The target is ATP synthase subunit delta from Planctomycetota.

Target sequence: MAQDLEARDARFAAEFAGDVTVEKIAAVYTEAFLNAAEKTGQVEELVAELRAVEEEVLKPFPRFAELLGSAIINHEEKLGILNRVFEARVSPLVMNFLRVLNRRDRLDILGPIVRAVQEEWDRRRGLVHLKVITATPLEKDLKERLEGQLRELVGGVPVVQWQVDPGVIGGIVVQVGDKILDASVETQLRKIRQQIIDRSAHEIQSRRDRFCDPAGD

Starting binder: SKERKELKAIIKKMYLVRRAGGNVLDKMEKKGFDNPEAQKRFDELNKEWKELYKKYRKVKKLV

Predicted starting complex, target first:
Amino acid sequence: MAQDLEARDARFAAEFAGDVTVEKIAAVYTEAFLNAAEKTGQVEELVAELRAVEEEVLKPFPRFAELLGSAIINHEEKLGILNRVFEARVSPLVMNFLRVLNRRDRLDILGPIVRAVQEEWDRRRGLVHLKVITATPLEKDLKERLEGQLRELVGGVPVVQWQVDPGVIGGIVVQVGDKILDASVETQLRKIRQQIIDRSAHEIQSRRDRFCDPAGD
Amino acid sequence: SKERKELKAIIKKMYLVRRAGGNVLDKMEKKGFDNPEAQKRFDELNKEWKELYKKYRKVKKLV
């Protein structure tokens, strides 16, 4: 008992001191999961299984999720629960991953870990989720040109969510998840923004010219 | 010392809370994880553990 409590105390103290965040911990387990999954050649299926644990069990049953993260339930008891609930529903790699998280007292952050795995797998597949907010709807050819430039900029396959918000200052905002873009990315975004501004100005001017040319000269 | 005796008493209480947690788990598996009586007991034990852990950390610093 005393030695088990000292090990838990050291881990809790490090977490309370702010030296290690949930994000940093989740990144470690994400790398471990994906590296193991890549060796099987079935990464997509295994990530989908892990996501299903979150979406089909933890989210619908928050009391169960709370129990898995609780310090009052010991490792052997939690292992029994994991086996009874998940062993027949997930492949051995995912089941073993859950067992590792149990052994490390990380089941309390299983949700964040699952989300981090999905995000990192998207990144490794070259999918870059972008939200592009423009002041006006963009023409199809401009959207295609912008997507081509974003592809070169991010070095992957952009998955773009288009939104229109007339309140956007500068005519366009491009978001890449929650992350701050580096200086080279920001420079390319400035060029793209200018292209959109120039197109909007040209369209307005073109309409005015049609209305203001009544003589047909 | 006084602090060492207090620490040992806290650890013993923490052990007993974990044993009671195992009993609540057994009840939840038989009657359902959302059983109100089992859930109430689970919440009580988590509360007690949180208080014991605070005391443990405070006293451990003095030892």
């Amino acid at each position: 008992m005393a030695q088990d409590l000292e090990a838990r105390d050291a881990r809790f103290a490090a977490e309370f001191a702010g030296d290690v965040t949930v994000e940093k911990i989740a990144a470690v387990y994400t790398e471990a999961f994906l590296n193991a999954a890549e060796k099987t050649g079935q990464v997509e299926e295994l990530v989908a299984e892990l996501r299903a644990v979150e979406e089909e069990v933890l989210k619908p049953f928050p009391r169960f999720a709370e129990l898995l993260g609780s310090a009052i339930i010991n490792h052997e008891e939690k292992l029994g629960i994991l086996n009874r609930v998940f062993e027949a529903r997930v492949s051995p790699l995912v089941m073993n991953f859950l067992r590792v998280l149990n052994r490390r007292d990380r089941l309390d952050i299983l949700g964040p870990i699952v989300r981090a795995v999905q995000e990192e797998w998207d990144r490794r597949r070259g999918l870059v989720h972008l939200k592009v907010i423009t002041a006006t709807p963009l023409e199809k050819d401009l959207k295609e040109r912008l997507e081509g430039q974003l592809r070169e900029l991010v070095g992957g396959v952009p998955v773009v969510q288009w939104q229109v918000d007339p309140g956007v200052i500068g005519g366009i905002v491009v978001q890449v998840g929650d992350k701050i873009l580096d200086a080279s990315v920001e420079t390319q975004l400035r060029k793209i923004r200018q292209q959109i501004i120039d197109r909007s100005a040209h369209e307005i001017q073109s309409r005015r010219d049609r209305f203001c040319d009544p003589a047909g000269d | 010392s006084k602090e060492r005796k207090e620490l040992k008493a806290i650890i013993k209480k923490m052990y007993l809370v974990r044993r009671a947690g195992g009993n609540v788990l057994d009840k939840m598996e038989k009657k359902g994880f959302d059983n109100p009586e089992a859930q109430k007991r689970f919440d009580e034990l988590n509360k007690e553990w949180k208080e014991l852990y605070k005391k443990y950390r405070k006293v451990k610093k003095l030892v």

All structures and binding outcomes here are computed, and none is measured.

## Variant 1

Q: What does Gln39Tyr + Tyr53Lys + Tyr56Phe do to the starting binder?

A: It is predicted to impair binding. Lys53 loses the tyrosine's contacts with target Phe12 and Phe16, a plausible cost. Phe56 trades target Asp9 for Ala13, while position 39 stays against target Arg63. The starting design remains the running best.

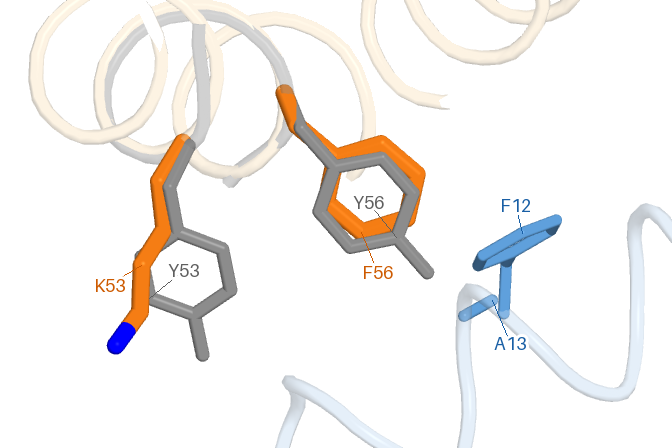
Tyr56Phe and Tyr53Lys are overlaid on the new pose near target Phe12 and Ala13, with old side chains gray, new ones orange and target residues blue. Dashes in these pictures mark polar contacts in a single prediction; some don't hold up in repeat predictions, and the text doesn't count them.

## Variant 2

Q: How does Tyr53Leu + Tyr56Phe fare?

A: Predicted binding is weaker. Leu53 only grazes target Phe16, suggesting that leucine cannot replace a broad ring here. Phe56 meets target Ala13 and Phe16, and binder Arg18 gains a salt bridge to target Glu15, but these gains apparently fall short.

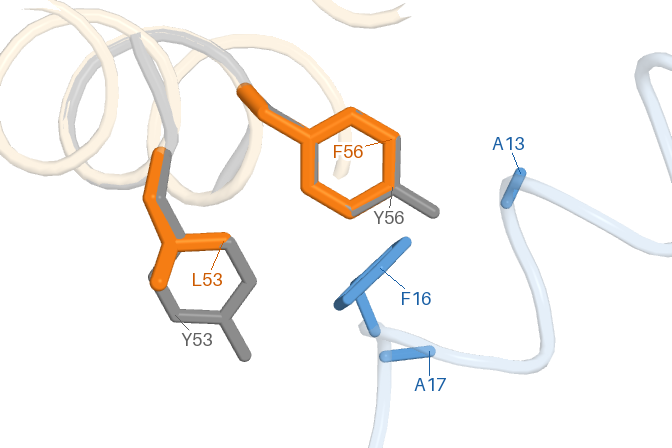
Tyr56Phe and Tyr53Leu are overlaid on the new pose beside target Ala13, Phe16 and Ala17.

## Variant 3

Q: What follows from Val17Met + Asn46Leu?

A: The pair is expected to reduce affinity sharply, leaving no reliable binding position. Binder Asn46 normally hydrogen-bonds to Ser70 in a target loop, which a leucine side chain cannot do. The longer Met17 may also crowd target Ile72.

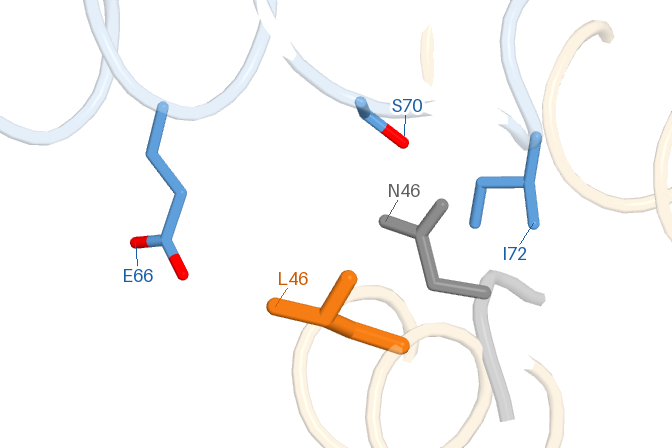
Asn46Leu appears with target Glu66, Ser70 and Ile72.

## Variant 4

Q: What about Met28Thr + Lys60Arg?

A: The predicted effect is strongly negative, and the binder's placement becomes uncertain. In the running best, Met28 only brushes target Leu67, as Lys60 does target Asp9. Such light contacts do not explain the loss.

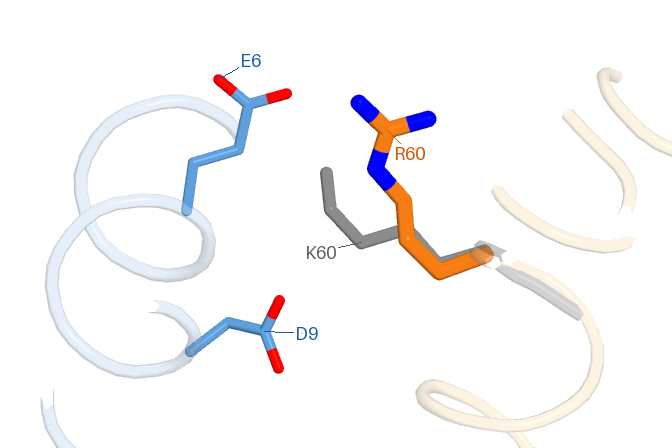
Lys60Arg is overlaid on the earlier pose near target Glu6 and Asp9.

## Variant 5

Q: How does Val17Trp + Gly21Tyr compare?

A: It is predicted to destabilize the complex greatly, with no dependable arrangement emerging. Binder Val17 and Gly21 both sit near target Ile72, so large rings may leave too little room for that loop.

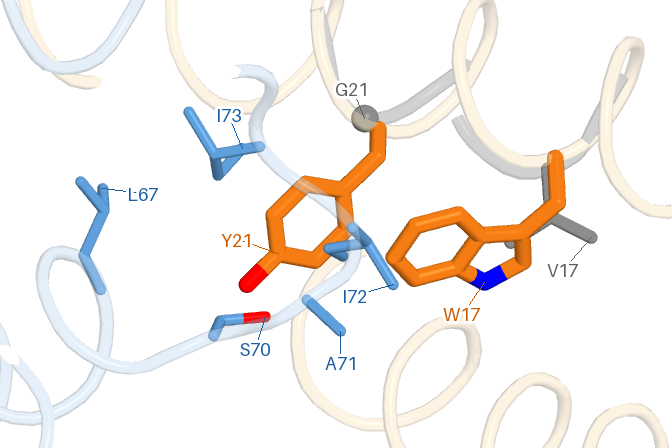
Gly21Tyr and Val17Trp are overlaid on the earlier pose beside target Leu67 and Ser70 through Ile73.

## Variant 6

Q: What happens with Gly21Val + Trp49Gln + Tyr53Lys?

A: Predicted binding is much weaker, and the new contacts are unclear. The edits remove the Trp49 ring from target Ala71 and Ile72, and the Tyr53 ring from target Phe12 and Phe16. Both lost nonpolar surface and added bulk at position 21 could contribute.

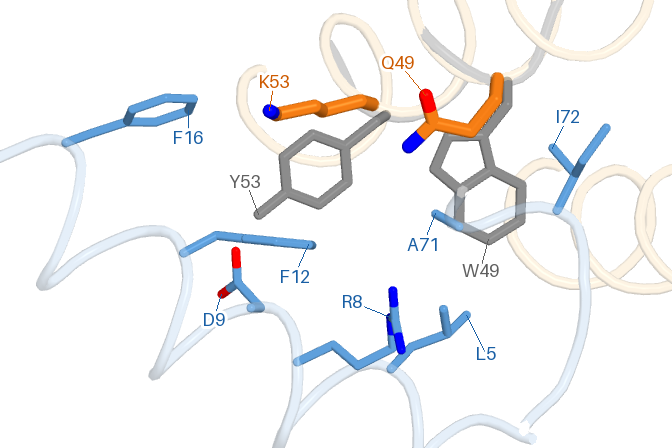
Trp49Gln and Tyr53Lys are overlaid on the earlier pose near target Phe12, Phe16, Ala71 and Ile72.

## Variant 7

Q: What is the effect of Phe42Tyr + Leu45Ala?

A: It is predicted to impair binding severely, and the binder cannot be placed reliably. Binder Phe42 nestles among target Glu66, Leu67, Ser70, Ile72 and Ile73, where an extra hydroxyl may fit poorly. Alanine probably also sacrifices Leu45's contact with target Ile72.

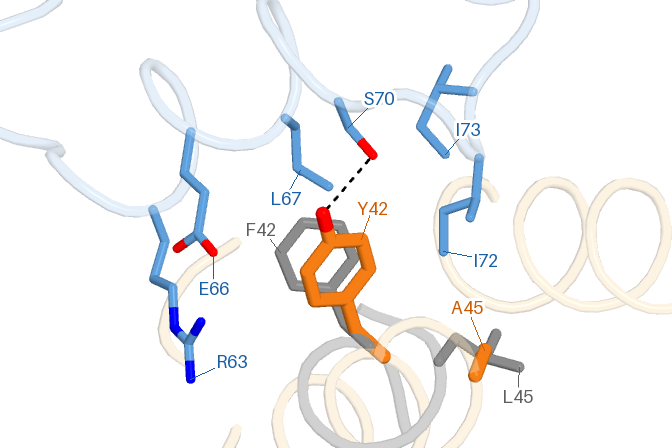
Phe42Tyr and Leu45Ala appear with target Glu66, Leu67, Ser70, Ile72 and Ile73.

## Variant 8

Q: How does Met14Ile + Asp43Asn turn out?

A: The predicted effect is negative. Ile14 reaches target Leu5, but neutral Asn43 gives up the salt bridge to target Arg63. That bridge may be worth more than relief from the like charge of target Glu66.

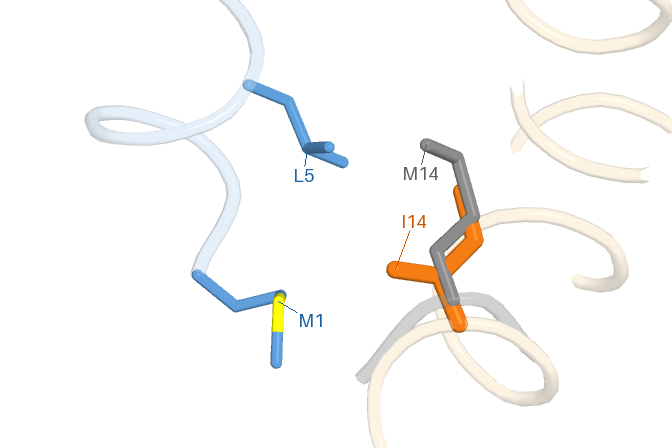
Met14Ile is shown beside target Met1 and Leu5.

## Variant 9

Q: What does Leu45Lys + Arg57Asn change?

A: It is expected to reduce affinity. Lys45 hardly reaches target Ile72, a nonpolar side chain that probably prefers leucine as a neighbor. Asn57 loses a faint contact with target Phe16. The starting design is still the running best.

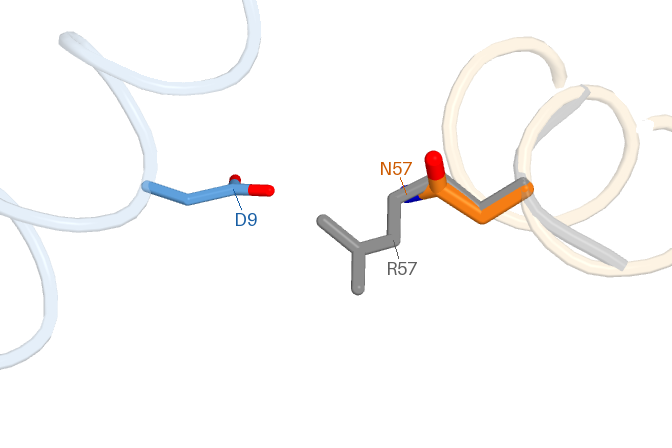
Arg57Asn is overlaid on the new pose near target Asp9.

## Variant 10

Q: What comes of Tyr15Asp + Gln39Asn?

A: Predicted binding is stronger, and both edits enter the running best. The shorter amide of Asn39 hydrogen-bonds to target Arg63, while Asp15 keeps the contact with target Met1. Binder Arg18 also gains a salt bridge to target Asp4. These polar links may help, though neither edit is tested alone.

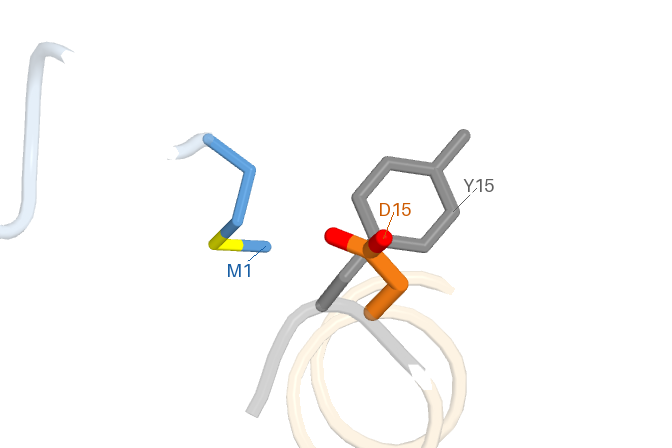
Tyr15Asp is shown next to target Met1.

## Variant 11

Q: How does Leu25Lys + Met28Phe fare?

A: It is predicted to stabilize the complex, and both edits carry forward. Phe28 rests against target Leu67 as well as Arg63, perhaps covering this helix more fully. Lys25 retains leucine's contacts with target Leu67, Ile73, Glu77 and Ile81. Its charge may suit target Glu77, despite the nearby positive Arg84.

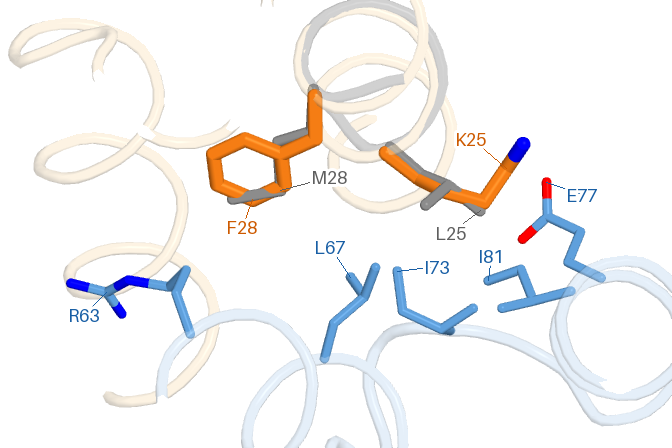
Leu25Lys and Met28Phe appear with target Arg63, Leu67, Ile73, Glu77 and Ile81.

## Variant 12

Q: What about Asp15Pro + Arg18His + Phe42Val?

A: Predicted binding is far weaker, with no trustworthy bound structure. Histidine is unlikely to reproduce Arg18's salt bridge to target Asp4 and its hydrogen bond to the backbone of target Ala71. Valine removes the central Phe42 ring, and proline may distort the binder's first helix.

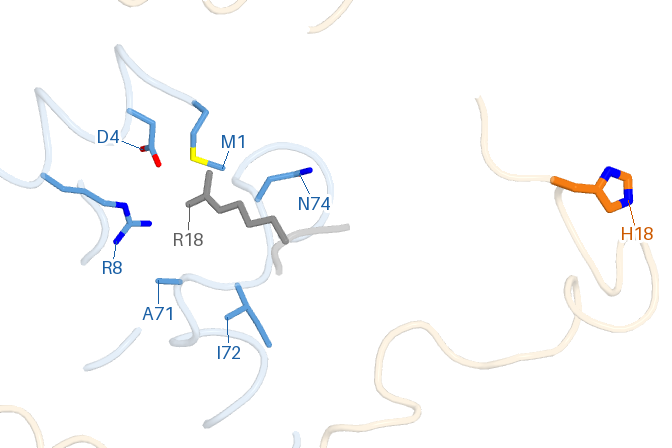
Arg18His is overlaid on the earlier pose near target Met1, Asp4, Arg8, Ala71 and Ile72.

## Variant 13

Q: What happens with Gly22Met + Lys25Glu + Arg57Lys?

A: The combination is expected to reduce affinity greatly, leaving the interface unresolved. Glu25 may repel target Glu77, and Met22 may crowd target Ile72 and Ile73. Lys57 could also disturb the arginine's former contact with target Phe12.

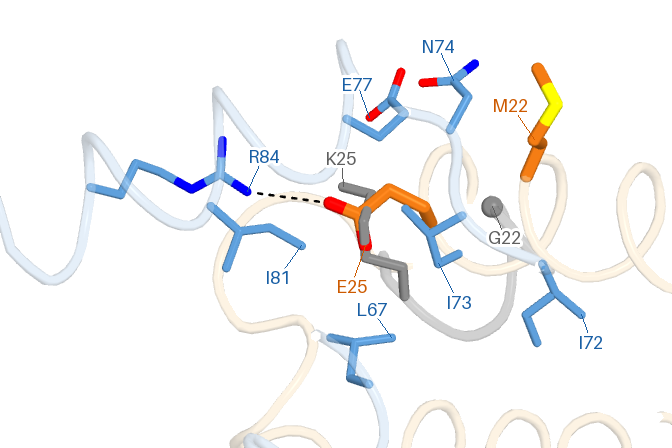
Lys25Glu and Gly22Met appear with target Ile72, Ile73, Glu77, Ile81 and Arg84.

## Variant 14

Q: How does Lys25Tyr + Asp43Gln compare?

A: The predicted effect is strongly negative, and the binder's position is again uncertain. Gln43 lacks the charge for a salt bridge to target Arg63. A rigid ring at position 25 may also fit poorly beside target Glu77 and Ile81.

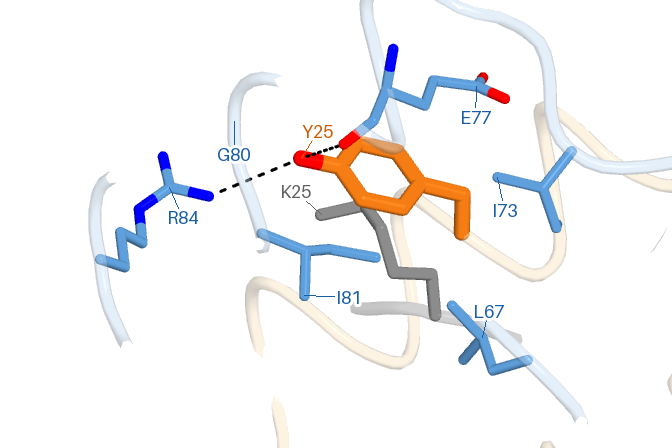
Lys25Tyr is shown among target Leu67, Ile73, Glu77, Ile81 and Arg84.

## Variant 15

Q: What follows from Lys13Gln + Phe33Trp + Tyr53Phe?

A: It is predicted to improve binding and becomes the running best. Trp33 brings a larger ring to the same target residues, Arg63, Phe64 and Leu67. Phe53 gives up hydrogen bonds to the target backbone but lies against target Arg8, Asp9 and Phe12. Position 13 stays off the interface, so the aromatic edits are the likelier contributors.

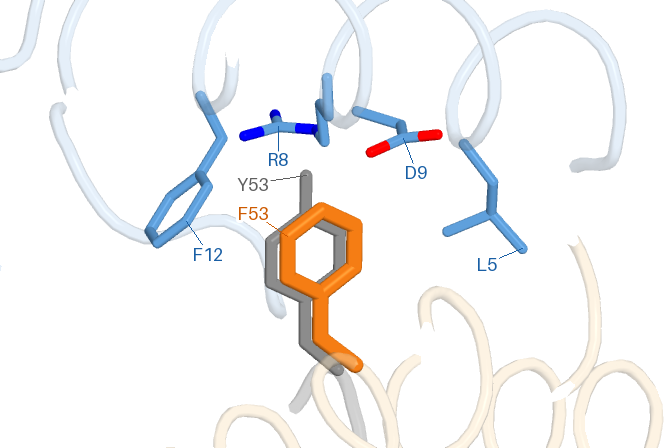
Tyr53Phe appears with target Leu5, Arg8, Asp9 and Phe12.

## Variant 16

Q: What is the effect of Phe28Gln + Glu29Ile?

A: It is predicted to destabilize the complex, so neither edit is kept. Gln28 loses the ring's contact with target Arg63 and only skims Leu67. Ile29 meets target Ile81 but forfeits the salt bridge to Arg84. Binder Asn39 also loses its hydrogen bond, and any of these losses may matter.

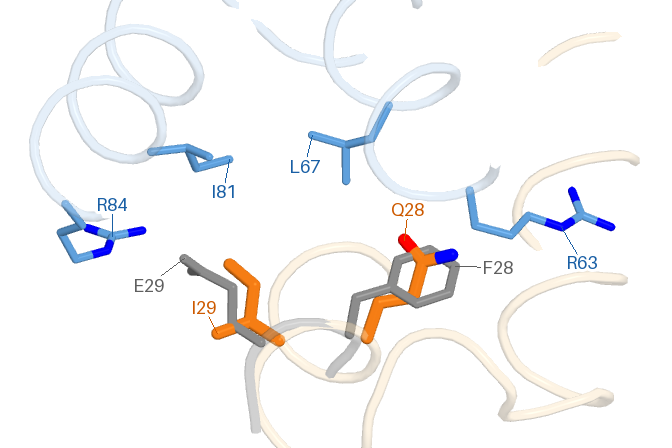
Glu29Ile and Phe28Gln are shown with target Arg63, Leu67, Ile81 and Arg84.

## The overall best

Variant 15 is the overall best, with far stronger predicted binding than the start. It carries Lys13Gln + Tyr15Asp + Leu25Lys + Met28Phe + Phe33Trp + Gln39Asn + Tyr53Phe.

Final binder: SKERKELKAIIKQMDLVRRAGGNVKDKFEKKGWDNPEANKRFDELNKEWKELFKKYRKVKKLV

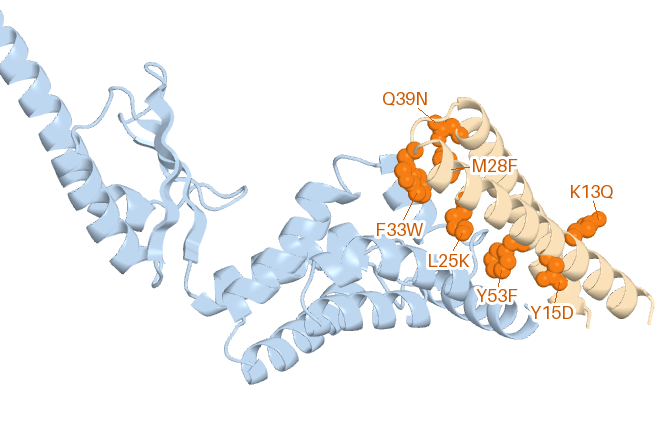
The final complex shows the target in pale blue and the binder in pale orange, with changed side chains as orange spheres.

## What the predictions favor

Every variant combines edits, so preferences at single positions are inferences.

Around the target's Ile72 loop, the predictions favor keeping the binder's nonpolar Phe42, Leu45 and Trp49, with hydrogen bonds from Arg18 and Asn46. Near target Arg63 and Leu67, they favor aromatic rings at binder positions 28 and 33, a short amide at 39 and an acid at 43. They also favor a ring at 53 facing target Phe12, lysine at 25 near target Glu77, and glutamate at 29 paired with target Arg84.

The predictions argue against adding bulk at binder positions 17, 21 and 22, placing polar side chains at 28 or 45, or putting glutamate or tyrosine at 25. They likewise disfavor removing the charge at 29 or 43, replacing Phe42, or giving up the ring at 53.